The starting design was a 91-residue minibinder set against a WD40 repeat domain-containing protein from an unclassified Microcoleus.

Target: MRVWLLARSHKLSRFSSSDGTIKLWNLRSRECSQTIKGYANCLAFSRDGQTLAAGGWDRNIQLRQLSNPDSSITLAGHFNSINAIVFSPDGRTVVSASADGNLKFWNARTGEQIHTLGGHRAAVTCLTFSRDGETVITGSLDKTIKFWGIN

Starting design: SGEDDYTVVVDPYAAGGAWTPAIEAKLYALAERQARPILAVFEDDDDDDDDLDEDERLAKAMRKAVEAVRDHAGDFPPGETYEIRVRIRRR

Here is the predicted structure of the unmutated complex.
């Protein structure tokens, strides 16, 4: 079984324009196993560890299968930076939060945009699923924490 | 910086109009529990935080609060949107 750690610090996130890489670490061997070109403010792994989502300043998210790291699916549609990405607990859905004030839901296998949730009046800065996967919880610079029932 | 006093007031708000006394009571309790973690972010004198502007501090505080409330999402009716409003004031 593979366990991957995002080897990203806040310094690398602010730095990645100069280095432009994302390093993946195997937690069992404690060695860097892959280096992926690209800048990202936020990263997420699917629960099974096989899919990486990376997003940031270019308003796009790259979905990448770690078994085939040379290919990716681009999730385009946000109008500003990506601040947070999560996978649903079952791994079938990617949710993204953007400085554009929106959340977007994407099919994790096909990259198809499923829908958009608006309602925040400023940048959405953080995002998580409830443990049962039925609620998305967001925080925003609009000074609200929202609970979104999604079943 | 000296004696920076922050006041954090948190209010429940039922977006979309689905408000009941039971939901309000749950949201008030949950909202009140977030005041101290949020205040702690603004009162933390860790030297590395001197570079953070107010928006960055708010984003940090929201992230911590969102993680803290994650396990309480099941206390609310499914299919509804609810919110906690946070007011942070510097004295």
């Amino acid at each position: 079984m593979r366990v991957w750690l995002l080897a990203r610090s806040h310094k690398l996130s602010r730095f990645s324009s100069s280095d432009g890489t994302i390093k993946l670490w195997n937690l069992r061997s404690r060695e860097c196993s892959q280096t992926i070109k690209g800048y990202a403010n936020c990263l997420a792994f699917s629960r099974d560890g096989q899919t990486l989502a990376a997003g940031g300043w270019d308003r796009n998210i790259q979905l990448r299968q770690l078994s085939n790291p040379d290919s990716s699916i681009t999730l385009a549609g946000h109008f500003n930076s990506i601040n947070a990405i999560v996978f649903s607990p079952d791994g079938r859905t990617v949710v993204s939060a953007s400085a554009d004030g929106n959340l977007k839901f994407w099919n994790a296998r096909t990259g198809e945009q499923i829908h958009t949730l608006g309602g925040h009046r400023a940048a959405v800065t953080c995002l998580t699923f409830s443990r049962d996967g039925e609620t998305v919880i967001t925080g925003s610079l609009d000074k609200t924490i929202k609970f979104w029932g999604i079943n | 910086s000296g004696e920076d006093d922050y006041t954090v007031v948190v209010d429940p708000y039922a977006a979309g109009g689905a408000w009941t006394p039971a939901i309000e009571a749950k949201l008030y309790a949950l909202a009140e529990r977030q005041a101290r973690p949020i205040l702690a972010v603004f009162e933390d004198d860790d030297d590395d935080d001197d570079d953070l502007d107010e928006d960055e501090r708010l984003a940090k505080a929201m992230r911590k609060a969102v993680e803290a409330v994650r396990d309480h999402a099941g206390d609310f009716p499914p299919g509804e949107t609810y919110e906690i409003r946070v007011r942070i004031r510097r004295r």

The binder's third helix lay across the target's C-terminal strands, bringing Leu58, Met62, Val66 and Val69 against a largely nonpolar surface that included target Leu141, Ile145, Ile137 and Phe147. Its second strand paired, backbone to backbone, with the target's stretch from Lys143 to Gly149, and Leu30 of its first helix rested on target Phe147. All structures here were modelled, and every outcome reflects a prediction about the interface, not a measured affinity.

## Mutant 1: E56K and V86E

Predicted affinity with E56K and V86E fell far below that of the starting design. Glu56, on helix 3, had made no steady target contact, while Val86 had hydrogen-bonded through its backbone to target Lys143. The mutant could not be placed reliably. Glutamate favors strands less than valine does and may have loosened the pairing, but the charge reversal at 56 could also have contributed.

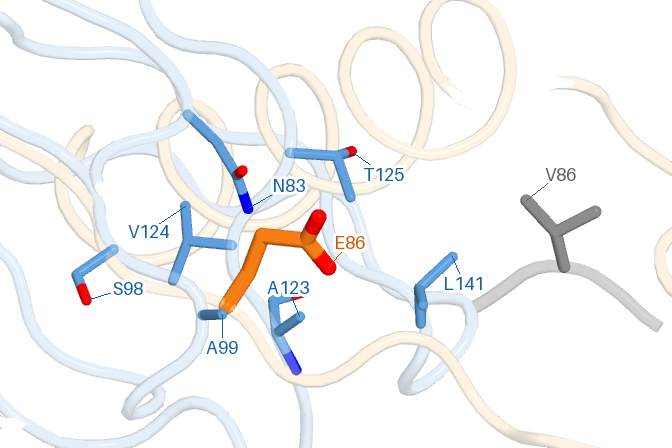
V86E is overlaid on the earlier pose near target Ala123, Val124, Thr125 and Leu141, with the old side chain gray, the new one orange and target residues blue. The close-ups each come from a single predicted structure, whose polar contacts are dashed; the description keeps to bonds found in a majority of the models.

## Mutant 2: L30E and Y82D

When L30E and Y82D were introduced, the modelled complex was much weaker. Glu30 lost leucine's contact with target Phe147, although Asp82 kept the backbone hydrogen bond to that residue. The pose shifted, and binder Glu80 no longer paired with target Gly149. Carboxylates probably made poor neighbors for the aromatic ring, though their separate effects were unresolved.

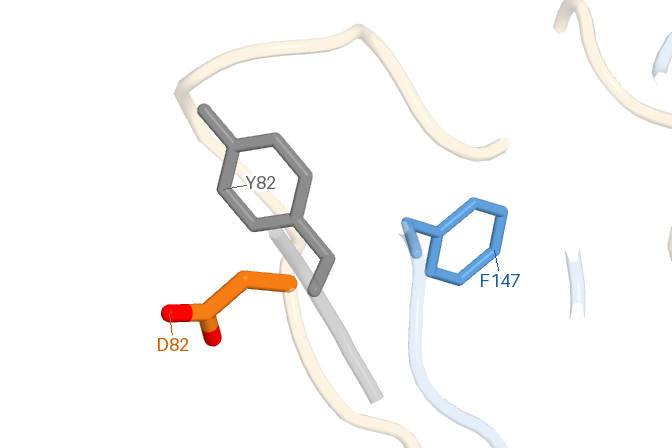
Y82D is shown with target Phe147.

## Mutant 3: L58H

With L58H, the predicted association deteriorated sharply. Histidine touched the same target residues from helix 3 as leucine had, Leu141 and Lys143, so the contacts alone did not explain the loss. A flat, polar ring may have fitted less well against the leucine and the lysine's hydrocarbon stem.

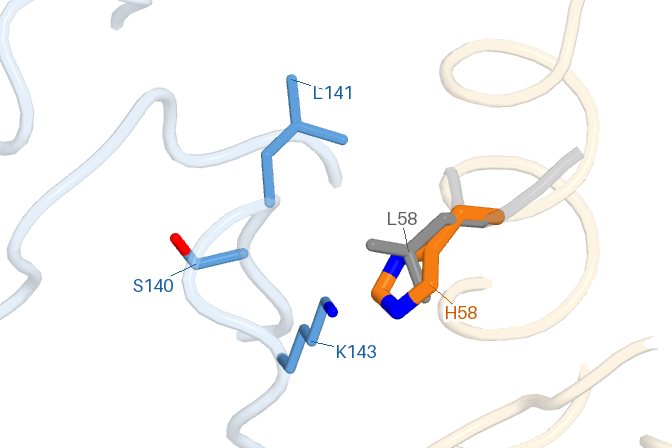
L58H is shown with target Ser140, Leu141 and Lys143.

## Mutant 4: R70Q and V86G

R70Q with V86G greatly diminished the computed affinity and left the binder's position uncertain. Arg70, on helix 3, had lain against target Thr128, Arg131 and Ile137 and hydrogen-bonded to the backbone of Phe129. Glutamine removed the like charge near Arg131 but had less reach, and glycine at 86 could have frayed the paired strand. Either might have been responsible.

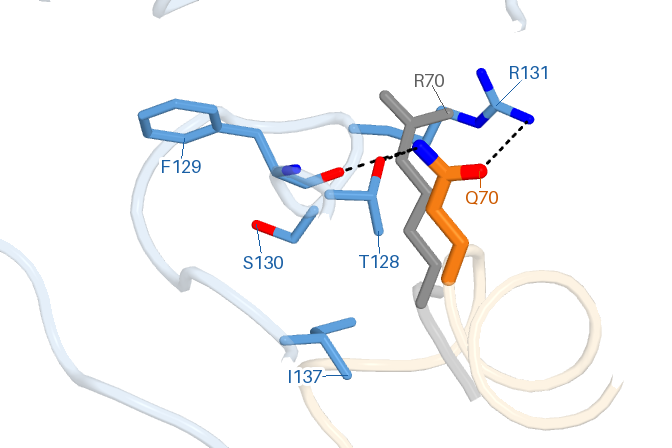
R70Q is shown with target Thr128, Phe129, Ser130, Arg131 and Ile137.

## Mutant 5: H72P

Introducing H72P gave a weaker predicted complex. His72, in the loop after helix 3, had no persistent target contact, whereas proline met target Ser130, Thr135, Ile137 and Phe147. The added contacts brought no net benefit, perhaps because proline's ring constrained the backbone where the chain left the helix.

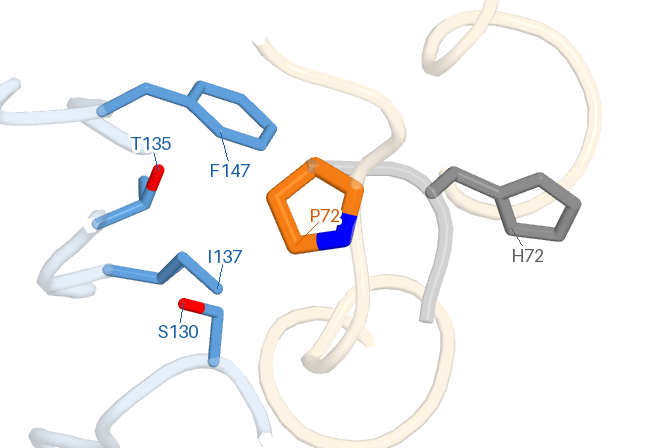
H72P is shown with target Ser130, Thr135, Ile137 and Phe147.

## Mutant 6: E56L and E80L

With E56L and E80L, the association appeared to deteriorate in the model. Position 56 stayed clear of the target. In strand 2, Leu80 only grazed target Gly149, where Glu80 had formed a backbone hydrogen bond. Helix 1 also changed its footing: Gln34 and Ile38 gained contacts, while Leu30 left target Phe147. The lost pairing and leucine contact plausibly outweighed the gains.

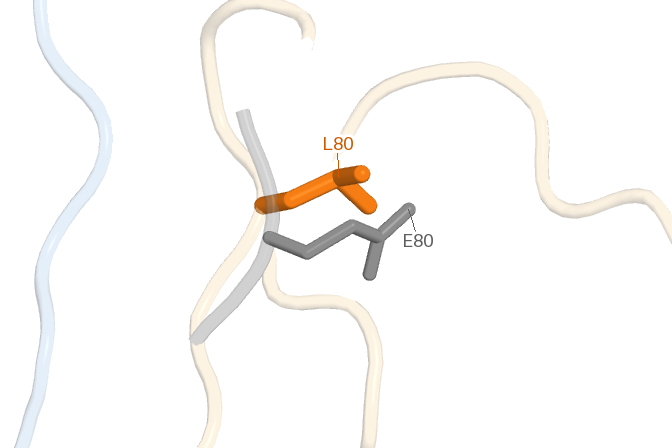
E80L is shown with no target residue close enough to draw.

## Mutant 7: V66I

V66I improved the predicted affinity over the starting design. From helix 3, isoleucine kept valine's contacts with target Cys126, Thr128 and Ile137, gave up Thr138 and Ile145, and reached Leu127. Binder Arg70 and Ala73 gained backbone hydrogen bonds to target Arg131 and Thr135, respectively. The slightly larger nonpolar side chain probably seated the helix better on the sheet. This mutant became the working design.

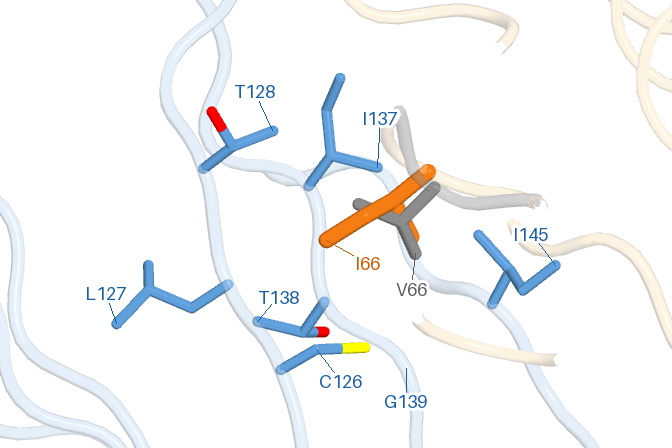
V66I is shown with target Cys126, Leu127, Thr128, Ile137 and Ile145.

## Mutant 8: D4G and Q34L

When D4G and Q34L were added, the modelled complex was tighter. Loop position 4 had no steady target contact before or after. On helix 1, Gln34 had merely brushed target Ile145 and Phe147, but leucine settled against Ile145, which binder Ile66 now touched too. Better nonpolar cover of Ile145 was a plausible cause, although neither mutation was tested alone. Both joined V66I in the working design.

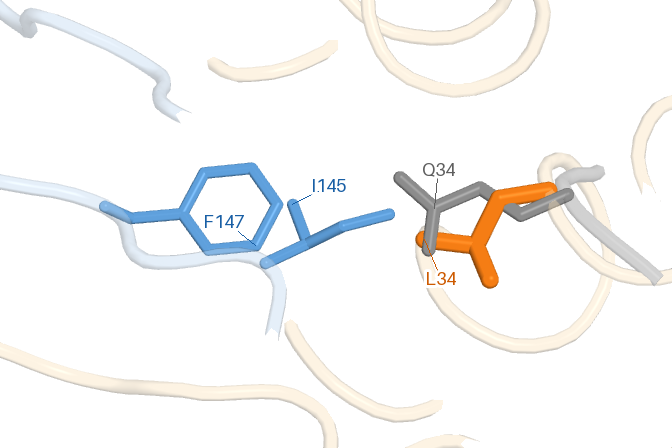
Q34L is shown with target Ile145 and Phe147.

## Mutant 9: R63Q

With R63Q, the computed association held about level. Glutamine lay against target Cys126 from helix 3 just as arginine had, suggesting that this contact did not need a positive charge. Binder Ile66 lost touch with target Ile145 at no evident cost. The working design kept Arg63.

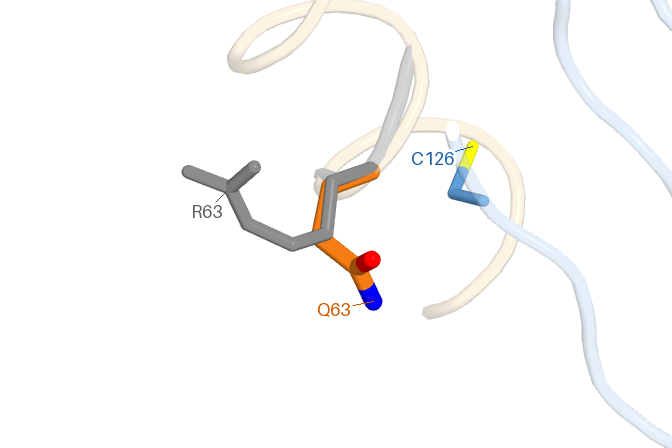
R63Q is shown with target Cys126.

## Mutant 10: L30N

L30N left the predicted affinity far below that of the working design. Asparagine did not hold leucine's contact with target Phe147. Binder Leu34 moved from target Ile145 to Phe147, and Arg70 lost its backbone bond to target Arg131. As with the earlier glutamate, a polar group seemed unable to replace leucine against the ring, and this time the mutation stood alone.

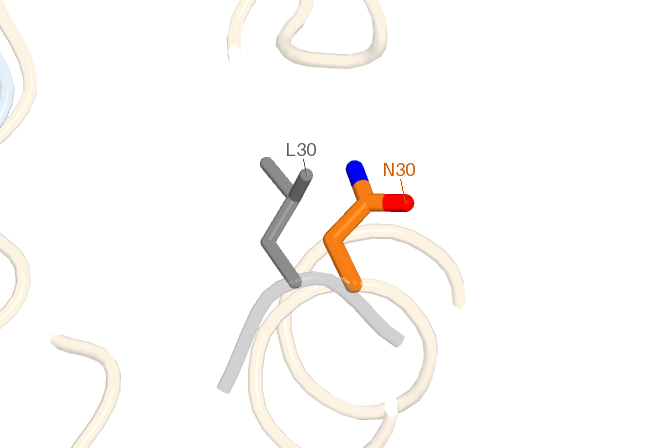
L30N is shown with the old binder laid onto the new pose and no target residue close enough to draw.

## Mutant 11: D75R

When D75R was introduced, the predicted complex was little different. Asp75, in the loop after helix 3, had sat near the like charge of target Asp132, whereas arginine formed a salt bridge with target Glu134. The better charge match gave no clear gain, perhaps because water screened these loop charges, and it was not carried forward.

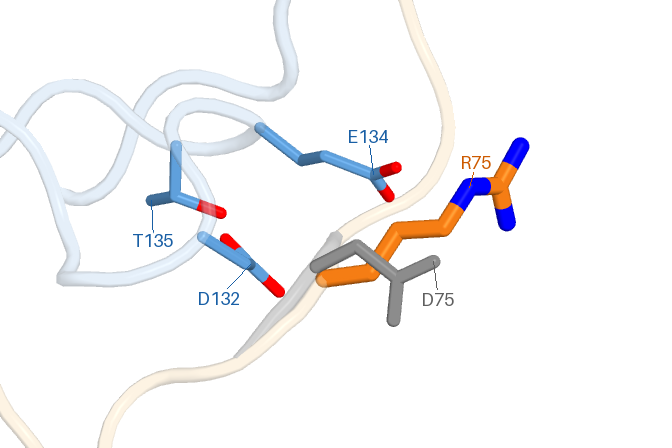
D75R is shown with target Asp132, Glu134 and Thr135.

## Mutant 12: G74H

With G74H, the modelled association seemed to hold. Gly74, in the same loop, had made a backbone hydrogen bond to target Thr135. Histidine lost it and only skimmed target Asp132 and Thr135, which suggested that the bond contributed little.

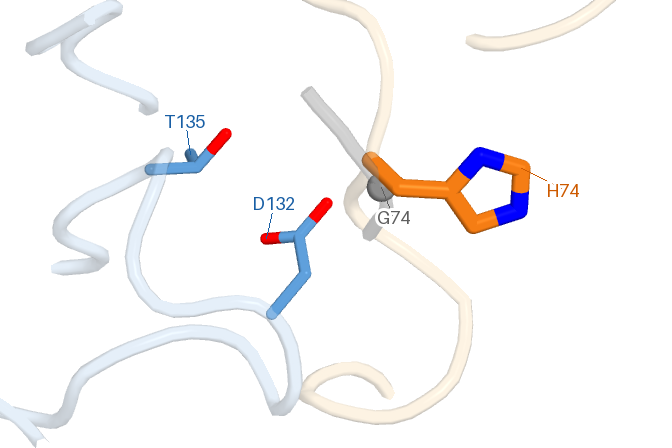
G74H is shown with target Asp132 and Thr135.

## Mutant 13: G74S

G74S roughly retained the working design's predicted affinity. Serine also gave up glycine's hydrogen bond and made only glancing contact with target Asp132 and Thr135. A small hydroxyl thus fared like the larger ring, implying that size mattered little here.

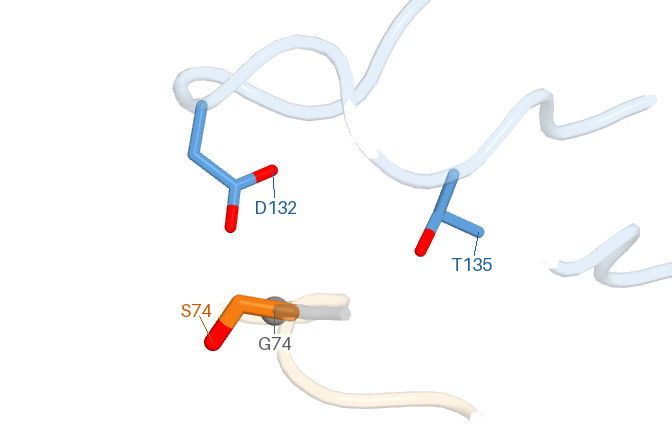
G74S is shown with target Asp132 and Thr135.

## Mutant 14: P78Y

Introducing P78Y left the computed complex about as tight as before. Pro78, just ahead of strand 2, had touched the target's terminal Asn151, and tyrosine extended that contact to Ile150. A chain end may have been too mobile to reward the extra surface. Proline stayed in the working design.

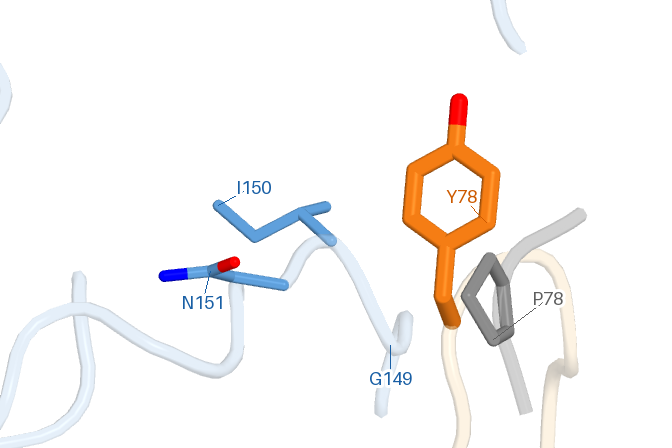
P78Y is shown with target Gly149, Ile150 and Asn151.

## Mutant 15: Y82T

With Y82T, the predicted association deteriorated. Threonine preserved strand 2's backbone bond to target Phe147, but binder Val69 lost target Ile137 and Phe147, and Glu80 came unpaired from target Gly149. That pairing had also gone in the mutant carrying Y82D, so tyrosine's bulk may have braced the strand and the neighboring helix.

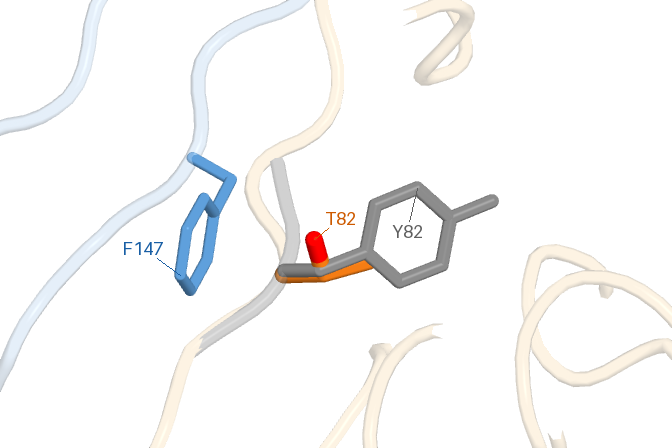
Y82T is shown with target Phe147.

## Mutant 16: G74L

G74L left the modelled affinity essentially unchanged. Leucine rested against target Asp132 and, like histidine and serine, lost the backbone bond to target Thr135. A nonpolar group presumably had little to gain beside a carboxylate, and the working design kept glycine.

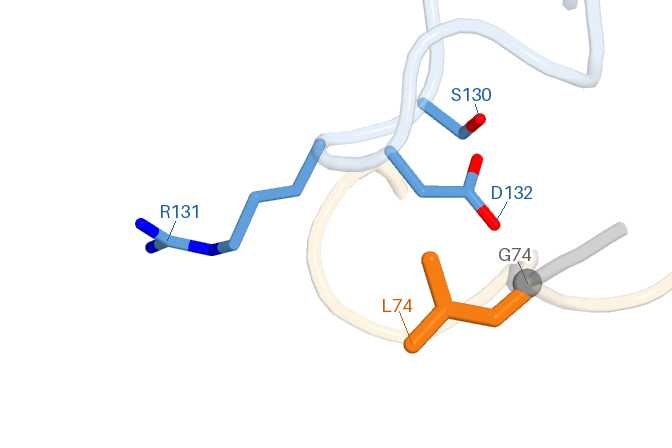
G74L is shown with target Ser130, Arg131 and Asp132.

## The final design

The best design was mutant 8, carrying D4G, Q34L and V66I. Its interface was confidently modelled, and its predicted binding was far better than that of the start.

Final design: SGEGDYTVVVDPYAAGGAWTPAIEAKLYALAERLARPILAVFEDDDDDDDDLDEDERLAKAMRKAIEAVRDHAGDFPPGETYEIRVRIRRR

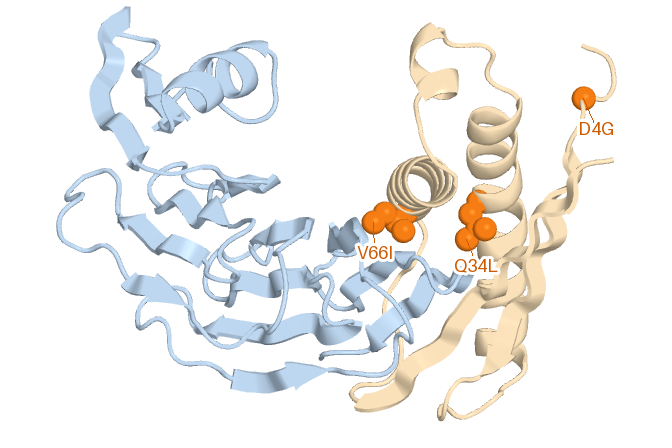
The final complex is shown with the target pale blue, the binder pale orange and the side chains that differ from the start as orange spheres.

The predictions favored a binder that covered the target's nonpolar face while pairing with its last strand. They preferred leucine at binder position 30 against target Phe147, leucine at 58 against Leu141 and Lys143, and isoleucine over valine at 66 against Cys126 through Thr128 and Ile137. Leucine at 34, against target Ile145, was favored in company with D4G. Binder Met62 and Val69 completed this surface but were never varied.

Along the paired strand, the predictions favored keeping the binder's Tyr82 and the backbone bonds running from target Lys143 to Gly149. Binder Arg70, Glu80 and Val86 seemed prudent to retain, though each was changed only alongside another residue. Positions 63, 74, 75 and 78 tolerated the substitutions tried without benefiting from them. The changes to avoid, by these predictions, were polar replacements for the binder's leucines at 30 and 58, proline at 72, and a small side chain at 82.